# Tuning a minibinder against a phage gp6-like connector protein

The starting design is a 77-residue helical minibinder that rests its third and fourth helices against a phage gp6-like head-tail connector protein from Sphingomonadaceae.

Target: MQTTRITAPAFPAVSADELETWLRIDCGSDPETLSLLVGSATEIVEGLTNRVLGSARYRIDFAGSALCYSLPISPVLSVESVEVDGEPLTGWRYASGIVHFEALPASAPVVTVMAGSTDVASIPGALRHAIAVLVSASYNNREEVSDQTIRTVERLCAPHRRIVW

Starting design: GMDREAKEFVKIKDKNEKKQFIKDLTRRLIKEEPDEVMENLRNFFHSIVIKYEYSDEEAEELNMIMTQALMEVLEEQ

Structure prediction before any mutation:
């Protein structure tokens, strides 16, 4: 199973202004570098939690033959398409994060979804804090992220981790 | 699989009782079918969400309860 983000997130989970406040740095000096660091830090936090923070379009290439396919990310805003061998498929059903079938599909489906939060206010503060910690570490030490930083990020993410069932 | 357990679970209204049910189920699965715990919990989740037509909010709440219950049981091991 492979998950690919097709579009940029609708908004950054942490803005440059918020980073200046959290980290006491001048983000105006190198906004392009900070934007890239926020993007990568956000992807790390999303990977640790199976959550999408800023909403985006995703392609999920499933593997194997099954009657039920659990989407690996949340929240799912809409299922836009379900395809098998490049052709749109009918007869699929959606039940709250699960794409399912009455009969086995001919091959593993490719599913396109909109996923993530539509409002930054709905993103847990601990996850936004974890992003800020990662950006700070990467900004100050571009070659190395300490074990302590990793443990801090994991601790902030832990209450918000979800399992893909 | 887990259709009987799903049927019993959906009758529970109290959030703490839901979590305890899943912890007890997880402990039983670890003892009796240790190589299939995740598959059985997956079947339990799928049975509830699909058969009882859970909303997005109900399914997310169930996911979080199951995740917390599993983590608490694994800490006991």
């Amino acid at each position: 199973m492979q998950t690919t983000r097709i579009t940029a997130p609708a908004f950054p989970a942490v803005s440059a202004d918020e980073l200046e406040t959290w980290l006491r740095i001048d983000c105006g000096s190198d906004p392009e570098t900070l934007s890239l660091l926020v993007g990568s830090a956000t992807e790390i936090v999303e990977g640790l939690t199976n959550r999408v923070l800023g909403s985006a379009r995703y392609r999920i290439d499933f593997a194997g033959s099954a009657l039920c396919y659990s989407l690996p990310i949340s929240p799912v805003l809409s299922v836009e398409s379900v395809e098998v061998d490049g052709e749109p498929l009918t007869g699929w059903r959606y039940a709250s994060g699960i794409v399912h079938f009455e009969a086995l599909p001919a091959s593993a489906p490719v599913v396109t979804v909109m996923a993530g939060s539509t409002d930054v206010a709905s993103i847990p503060g601990a996850l936004r804090h974890a992003i800020a910690v990662l950006v700070s570490a990467s900004y100050n030490n571009r070659e190395e992220v300490s074990d302590q930083t990793i443990r801090t990020v994991e601790r902030l993410c832990a209450p918000h981790r979800r399992i893909v069932w | 699989g887990m259709d009987r357990e799903a049927k019993e679970f959906v009758k529970i209204k109290d959030k703490n009782e839901k979590k305890q049910f899943i912890k007890d189920l997880t402990r039983r699965l670890i003892k009796e079918e240790p190589d299939e715990v995740m598959e059985n919990l997956r079947n339990f989740f799928h049975s509830i969400v699909i058969k009882y037509e859970y909303s997005d909010e109900e399914a997310e709440e169930l996911n979080m309860i199951m995740t917390q219950a599993l983590m608490e049981v694994l800490e006991e091991q």

Both helices surround the target's last residue, Trp165. Helix 3 also covers a strand surface around target Ile98, the connecting loop hydrogen-bonds to target Ser96, and helix 4 reaches target Arg51, Arg162 and Ile163.

Every structure and outcome here reflects a computer model's view of the interface, not a laboratory measurement. Each trial mutates the incumbent, the best binder so far.

## 1. L41W

Q: True or false: L41W would boost predicted affinity.

A: False; predicted affinity goes down. Binder Leu41 packs against target Trp165, as does the new tryptophan. The contacts do not explain the drop, though the larger ring may fit less comfortably.

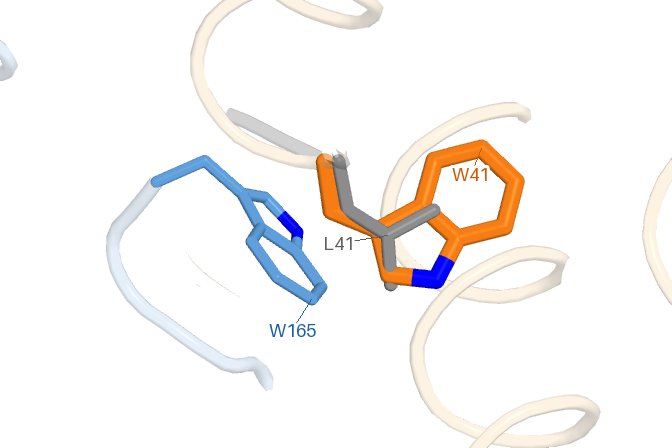
L41W beside target Trp165, with the old side chain gray, the new one orange and target residues blue. These views use one predicted model apiece and draw its polar contacts as dashes; the description keeps to bonds found in a majority of the models.

## 2. S55Q+M66I+T67E

Q: Would S55Q+M66I+T67E make a stronger or weaker candidate?

A: Neither; it is predicted to be about equivalent and is not kept. Binder Glu67 trades a hydrogen bond to the target Ile163 backbone for a salt bridge with target Arg161, and binder Ile66 adds packing on Ile163. However, binder Gln55 loses the backbone bond to target Ser96, and binder Asn63 lets go of target Trp165. Gains and losses may cancel.

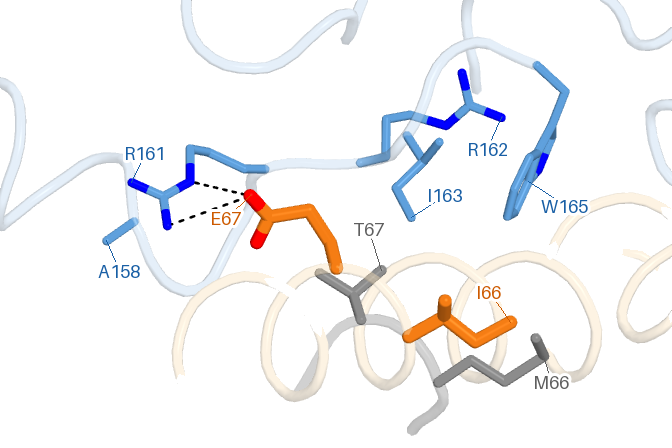
T67E and M66I with target Arg161, Arg162, Ile163 and Trp165.

## 3. R42L+A59N+M64F

Q: Which direction does predicted affinity move with R42L+A59N+M64F?

A: Sharply downward, and the binder can no longer be placed reliably. Binder Arg42 had lain against target Trp165, while the other two positions only grazed the target. Leucine cannot offer an aromatic ring the positive charge that arginine does, but any of the three mutations could be responsible.

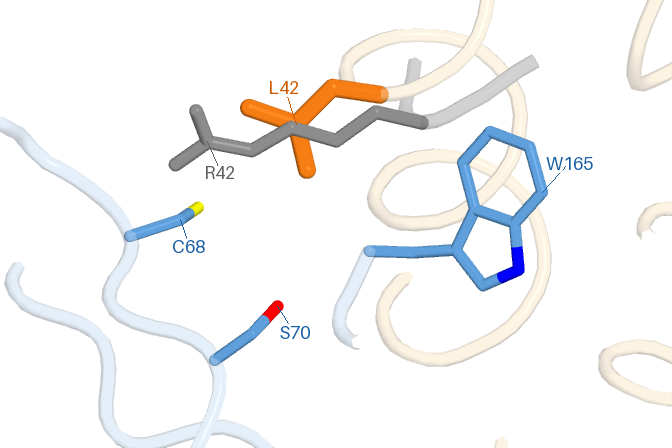
R42L with target Cys68, Ser70 and Trp165.

## 4. I50L

Q: True or false: I50L would raise computed affinity.

A: False; computed affinity falls. Either side chain packs against target Ile98 and His100, but with leucine the neighboring binder Val49 loses target Ala95. Moving the side chain's branch point may disturb how helix 3 lies on the strands.

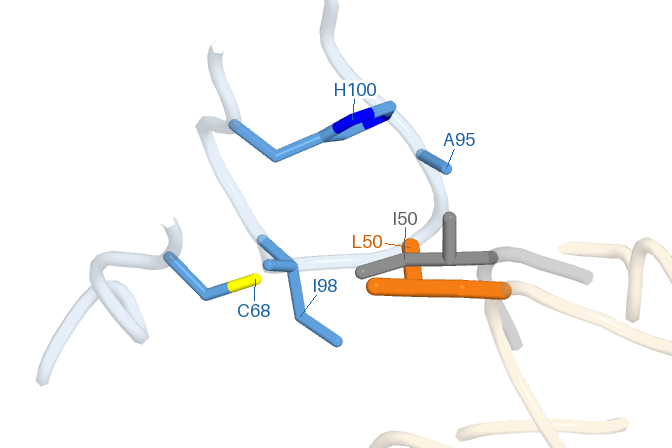
I50L with target Cys68, Ala95, Ile98 and His100.

## 5. E17K+A59L+M64D

Q: Would E17K+A59L+M64D be a stronger or weaker candidate?

A: Weaker, the prediction suggests. Binder Leu59 presses on target Ser96, which alanine only brushed, while binder Lys17 and Asp64 make no lasting target contact. The pose shifts, and binder His46 and Ile50 leave target Ile98. The added bulk of leucine may lever the binder aside, though it is not tested alone.

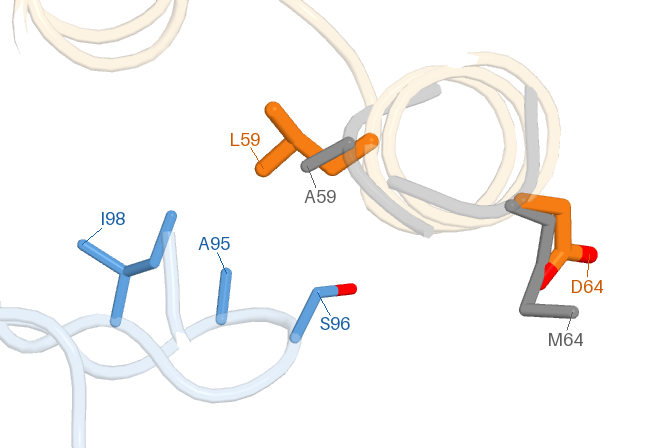
A59L and M64D near target Ala95, Ser96 and Ile98, with the old binder laid onto the new pose.

## 6. L41V+R42Y+A59S

Q: Which way does modelled affinity move with L41V+R42Y+A59S?

A: Far downward, with no dependable bound arrangement. Binder Leu41 and Arg42 both flanked target Trp165. Shortening one and making the other aromatic may spoil that cradle, although A59S could contribute too.

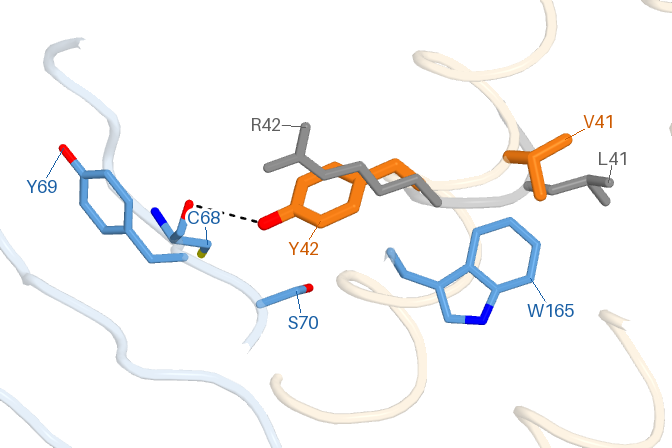
R42Y and L41V with target Cys68, Tyr69, Ser70 and Trp165.

## 7. L41R+E60D+N63V

Q: True or false: L41R+E60D+N63V would improve predicted affinity.

A: False; it drops steeply, and no convincing complex emerges. The old contacts suggest possible causes. L41R puts a charge into the packing around target Trp165, E60D shortens the acid reaching target Arg51 and Arg162, and N63V removes the amide bonded to target Ile163 and Trp165.

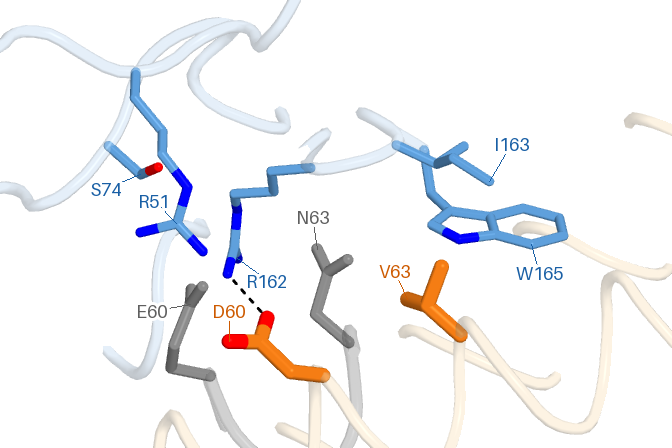
N63V and E60D with target Arg51, Arg162, Ile163 and Trp165.

## 8. S55Y+D56T+E60V

Q: Would S55Y+D56T+E60V give a stronger or weaker candidate?

A: Much weaker by prediction, with its placement uncertain. Binder Ser55 and Asp56 had hydrogen-bonded to target Ser96, and valine cannot reproduce the salt bridges of binder Glu60. Disturbing both polar anchors together is a plausible cause.

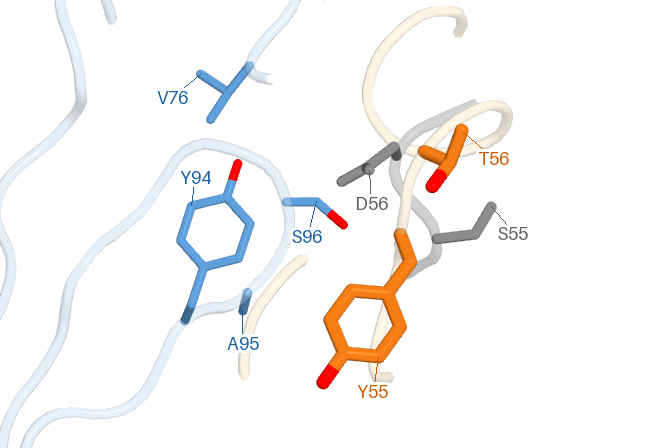
D56T and S55Y near target Tyr94, Ala95 and Ser96, with the variant laid onto the earlier design's pose.

## 9. I50F+D56E+T67S

Q: Which direction does computed affinity take with I50F+D56E+T67S?

A: Steeply downward. Binder Phe50 keeps target His100 but loses Ile98, and binder Val49 leaves target Ala95. Binder Glu56 only skims target Ser96, where aspartate had hydrogen-bonded, while binder Ser67 preserves threonine's contacts. The resemblance to I50L suggests a poorly seated helix 3, but no single mutation can be blamed.

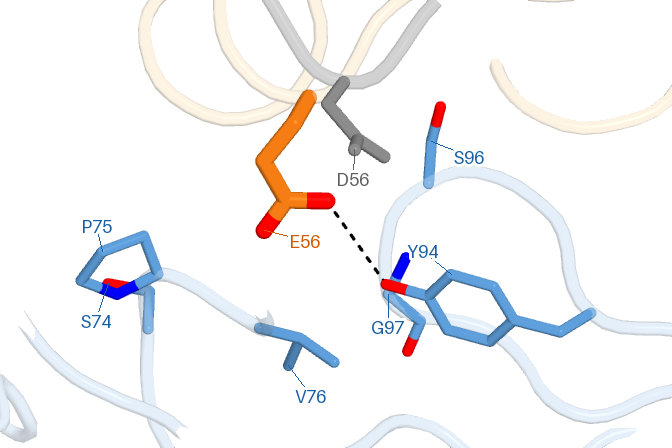
D56E with target Tyr94, Ser96 and Gly97.

## 10. S55N+D56G+A59S

Q: True or false: S55N+D56G+A59S would boost modelled affinity.

A: False; modelled affinity declines. Binder Gly56 retains a backbone bond to target Ser96 but has no side chain to add another, and binder Asn55 and Ser59 hardly reach that serine. This looser hold seems to outweigh new packing between binder Met71 and target Ile163.

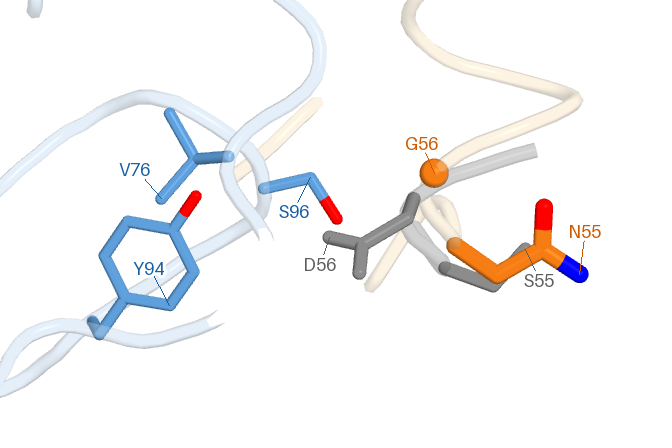
D56G and S55N with target Val76, Tyr94 and Ser96.

## 11. M64Q

Q: Would M64Q make a stronger or weaker candidate?

A: Neither; the predictions are about level, so methionine stays. Binder Met64 only brushes target Arg51, Pro159, Arg161 and Arg162, and glutamine just grazes Arg51. There is apparently little to lose at this edge.

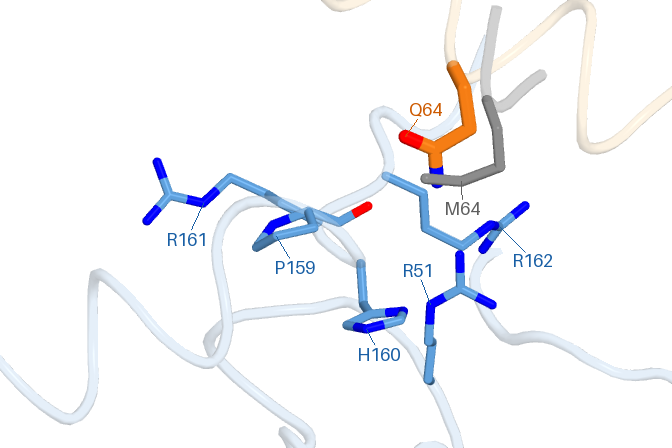
M64Q with target Arg51, Pro159, Arg161 and Arg162.

## 12. E60I

Q: Which way does predicted affinity move with E60I?

A: Downward. Binder Glu60 forms salt bridges with target Arg51 and Arg162, whereas isoleucine finds no stable partner. Binder Asn63 also loses its hydrogen bond to target Trp165. This single mutation suggests that the arginine pair needs an opposing negative charge.

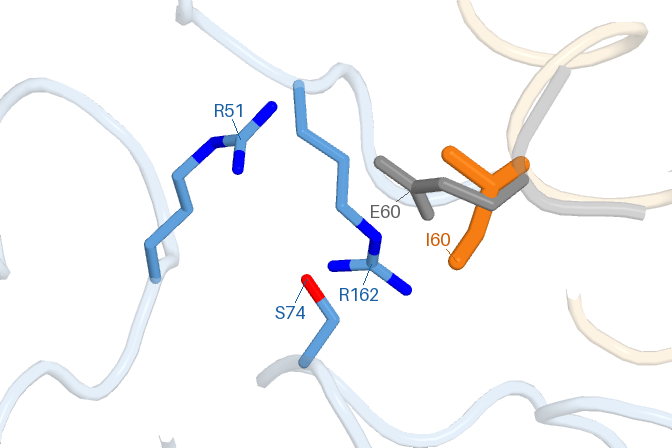
E60I with target Arg51, Ser74 and Arg162.

## 13. F45Y

Q: True or false: F45Y would raise predicted affinity.

A: True; predicted affinity goes up, and this variant replaces the starting design as incumbent. Binder Tyr45 packs against target Ile98 and Trp165 just as phenylalanine did. Its hydroxyl may suit a partly polar environment, but no new contact explains the gain.

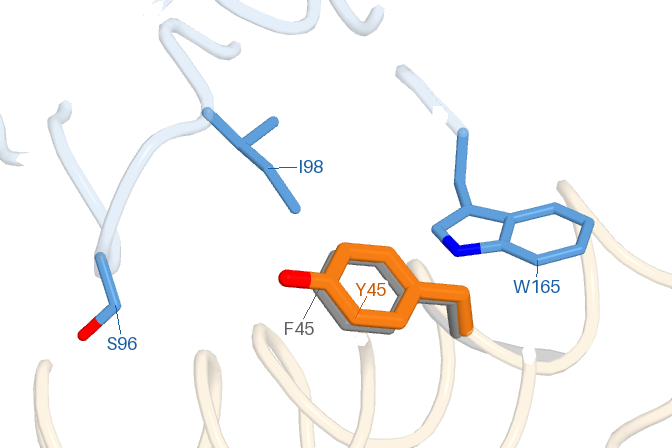
F45Y with target Ser96, Ile98 and Trp165.

## 14. M66I

Q: Would adding M66I give a stronger or weaker candidate?

A: Weaker, as modelled, so it is dropped. Binder Ile66 still meets target Trp165, but binder Asn63 and Thr67 lose their hydrogen bonds to target Trp165 and Ile163, respectively, and binder Met64 leaves target Arg161. Isoleucine, branched and stiffer than methionine, may nudge helix 4. Its companion mutations in trial 2 may have offset that cost.

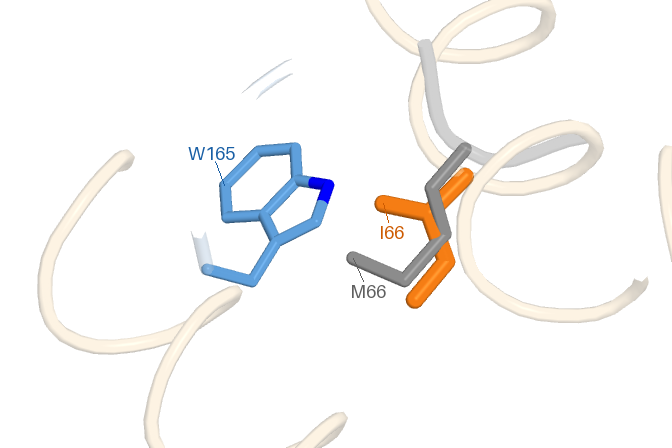
M66I beside target Trp165.

## 15. H46Q

Q: Which direction does computed affinity move with H46Q?

A: Essentially nowhere, and the incumbent keeps histidine. Binder Gln46 preserves the hydrogen bond to target Ser70 and the packing on target Ile98, while giving up target Cys68. A polar side chain of similar reach appears sufficient.

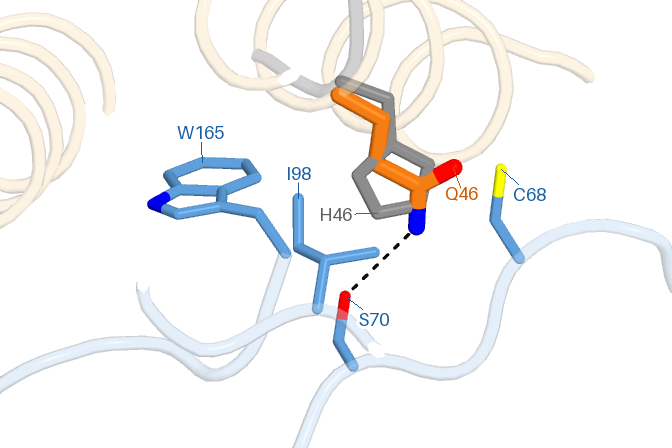
H46Q with target Cys68, Ser70 and Ile98.

## 16. R42K+D56E+L70Y

Q: True or false: R42K+D56E+L70Y would boost predicted affinity.

A: True; predicted affinity rises, and all three mutations are kept. Binder Lys42 maintains a long, positive side chain against target Trp165. Binder Glu56 moves its side-chain hydrogen bond from target Ser96 to Tyr94 while retaining the backbone bond to Ser96. Binder Tyr70 packs against target Ile163 and Trp165, which leucine only brushed in the incumbent.

These gains seem to outweigh the lost hydrogen bond between binder Asn63 and target Trp165. Credit cannot be divided, and D56E makes no such bond to target Tyr94 in trial 9, so context probably matters.

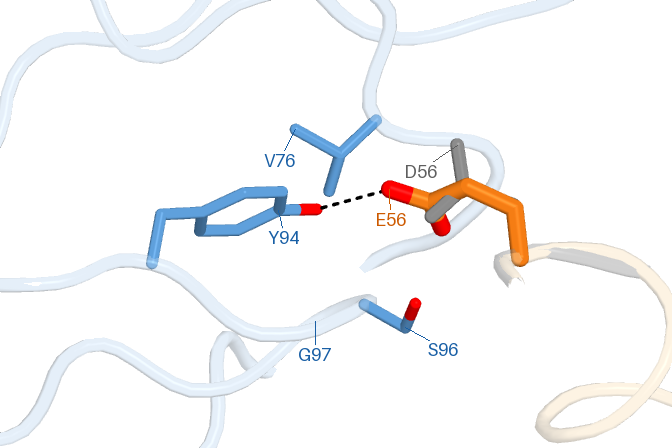
D56E with target Val76, Tyr94, Ser96 and Gly97.

## The resulting design

The best design carries R42K+F45Y+D56E+L70Y. It is predicted to bind far better than the starting design, with a confidently modelled interface.

Final design: GMDREAKEFVKIKDKNEKKQFIKDLTRRLIKEEPDEVMENLKNFYHSIVIKYEYSEEEAEELNMIMTQAYMEVLEEQ

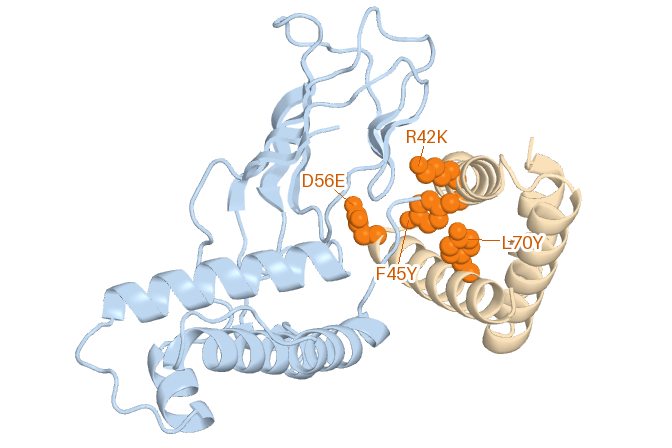
The whole final complex, with the target pale blue, the binder pale orange and side chains that differ from the start as orange spheres.

## What this target wants

The predictions favor enclosing target Trp165 with binder Met38, Leu41, Lys42, Tyr45, Asn63, Met66 and Tyr70. Tyrosine at binder position 45 is the only improvement isolated by a single mutation. Position 42 appears to suit arginine or lysine, though the alternatives appear only in combinations.

Against the target's strands, they favor compact, branched binder Val49 and Ile50, with histidine or glutamine at position 46 to bond with target Ser70. The favored polar anchors are binder Glu60 facing target Arg51 and Arg162, an acid at binder position 56 beside target Tyr94 and Ser96, and binder Asn63 and Thr67 bonding to the target Ile163 backbone.

In the binder, the predictions argue against tryptophan at 41, leucine at 50, and isoleucine alone at 60 or 66. They also disfavor combinations that strip the positive charge from position 42 or the acid from position 56.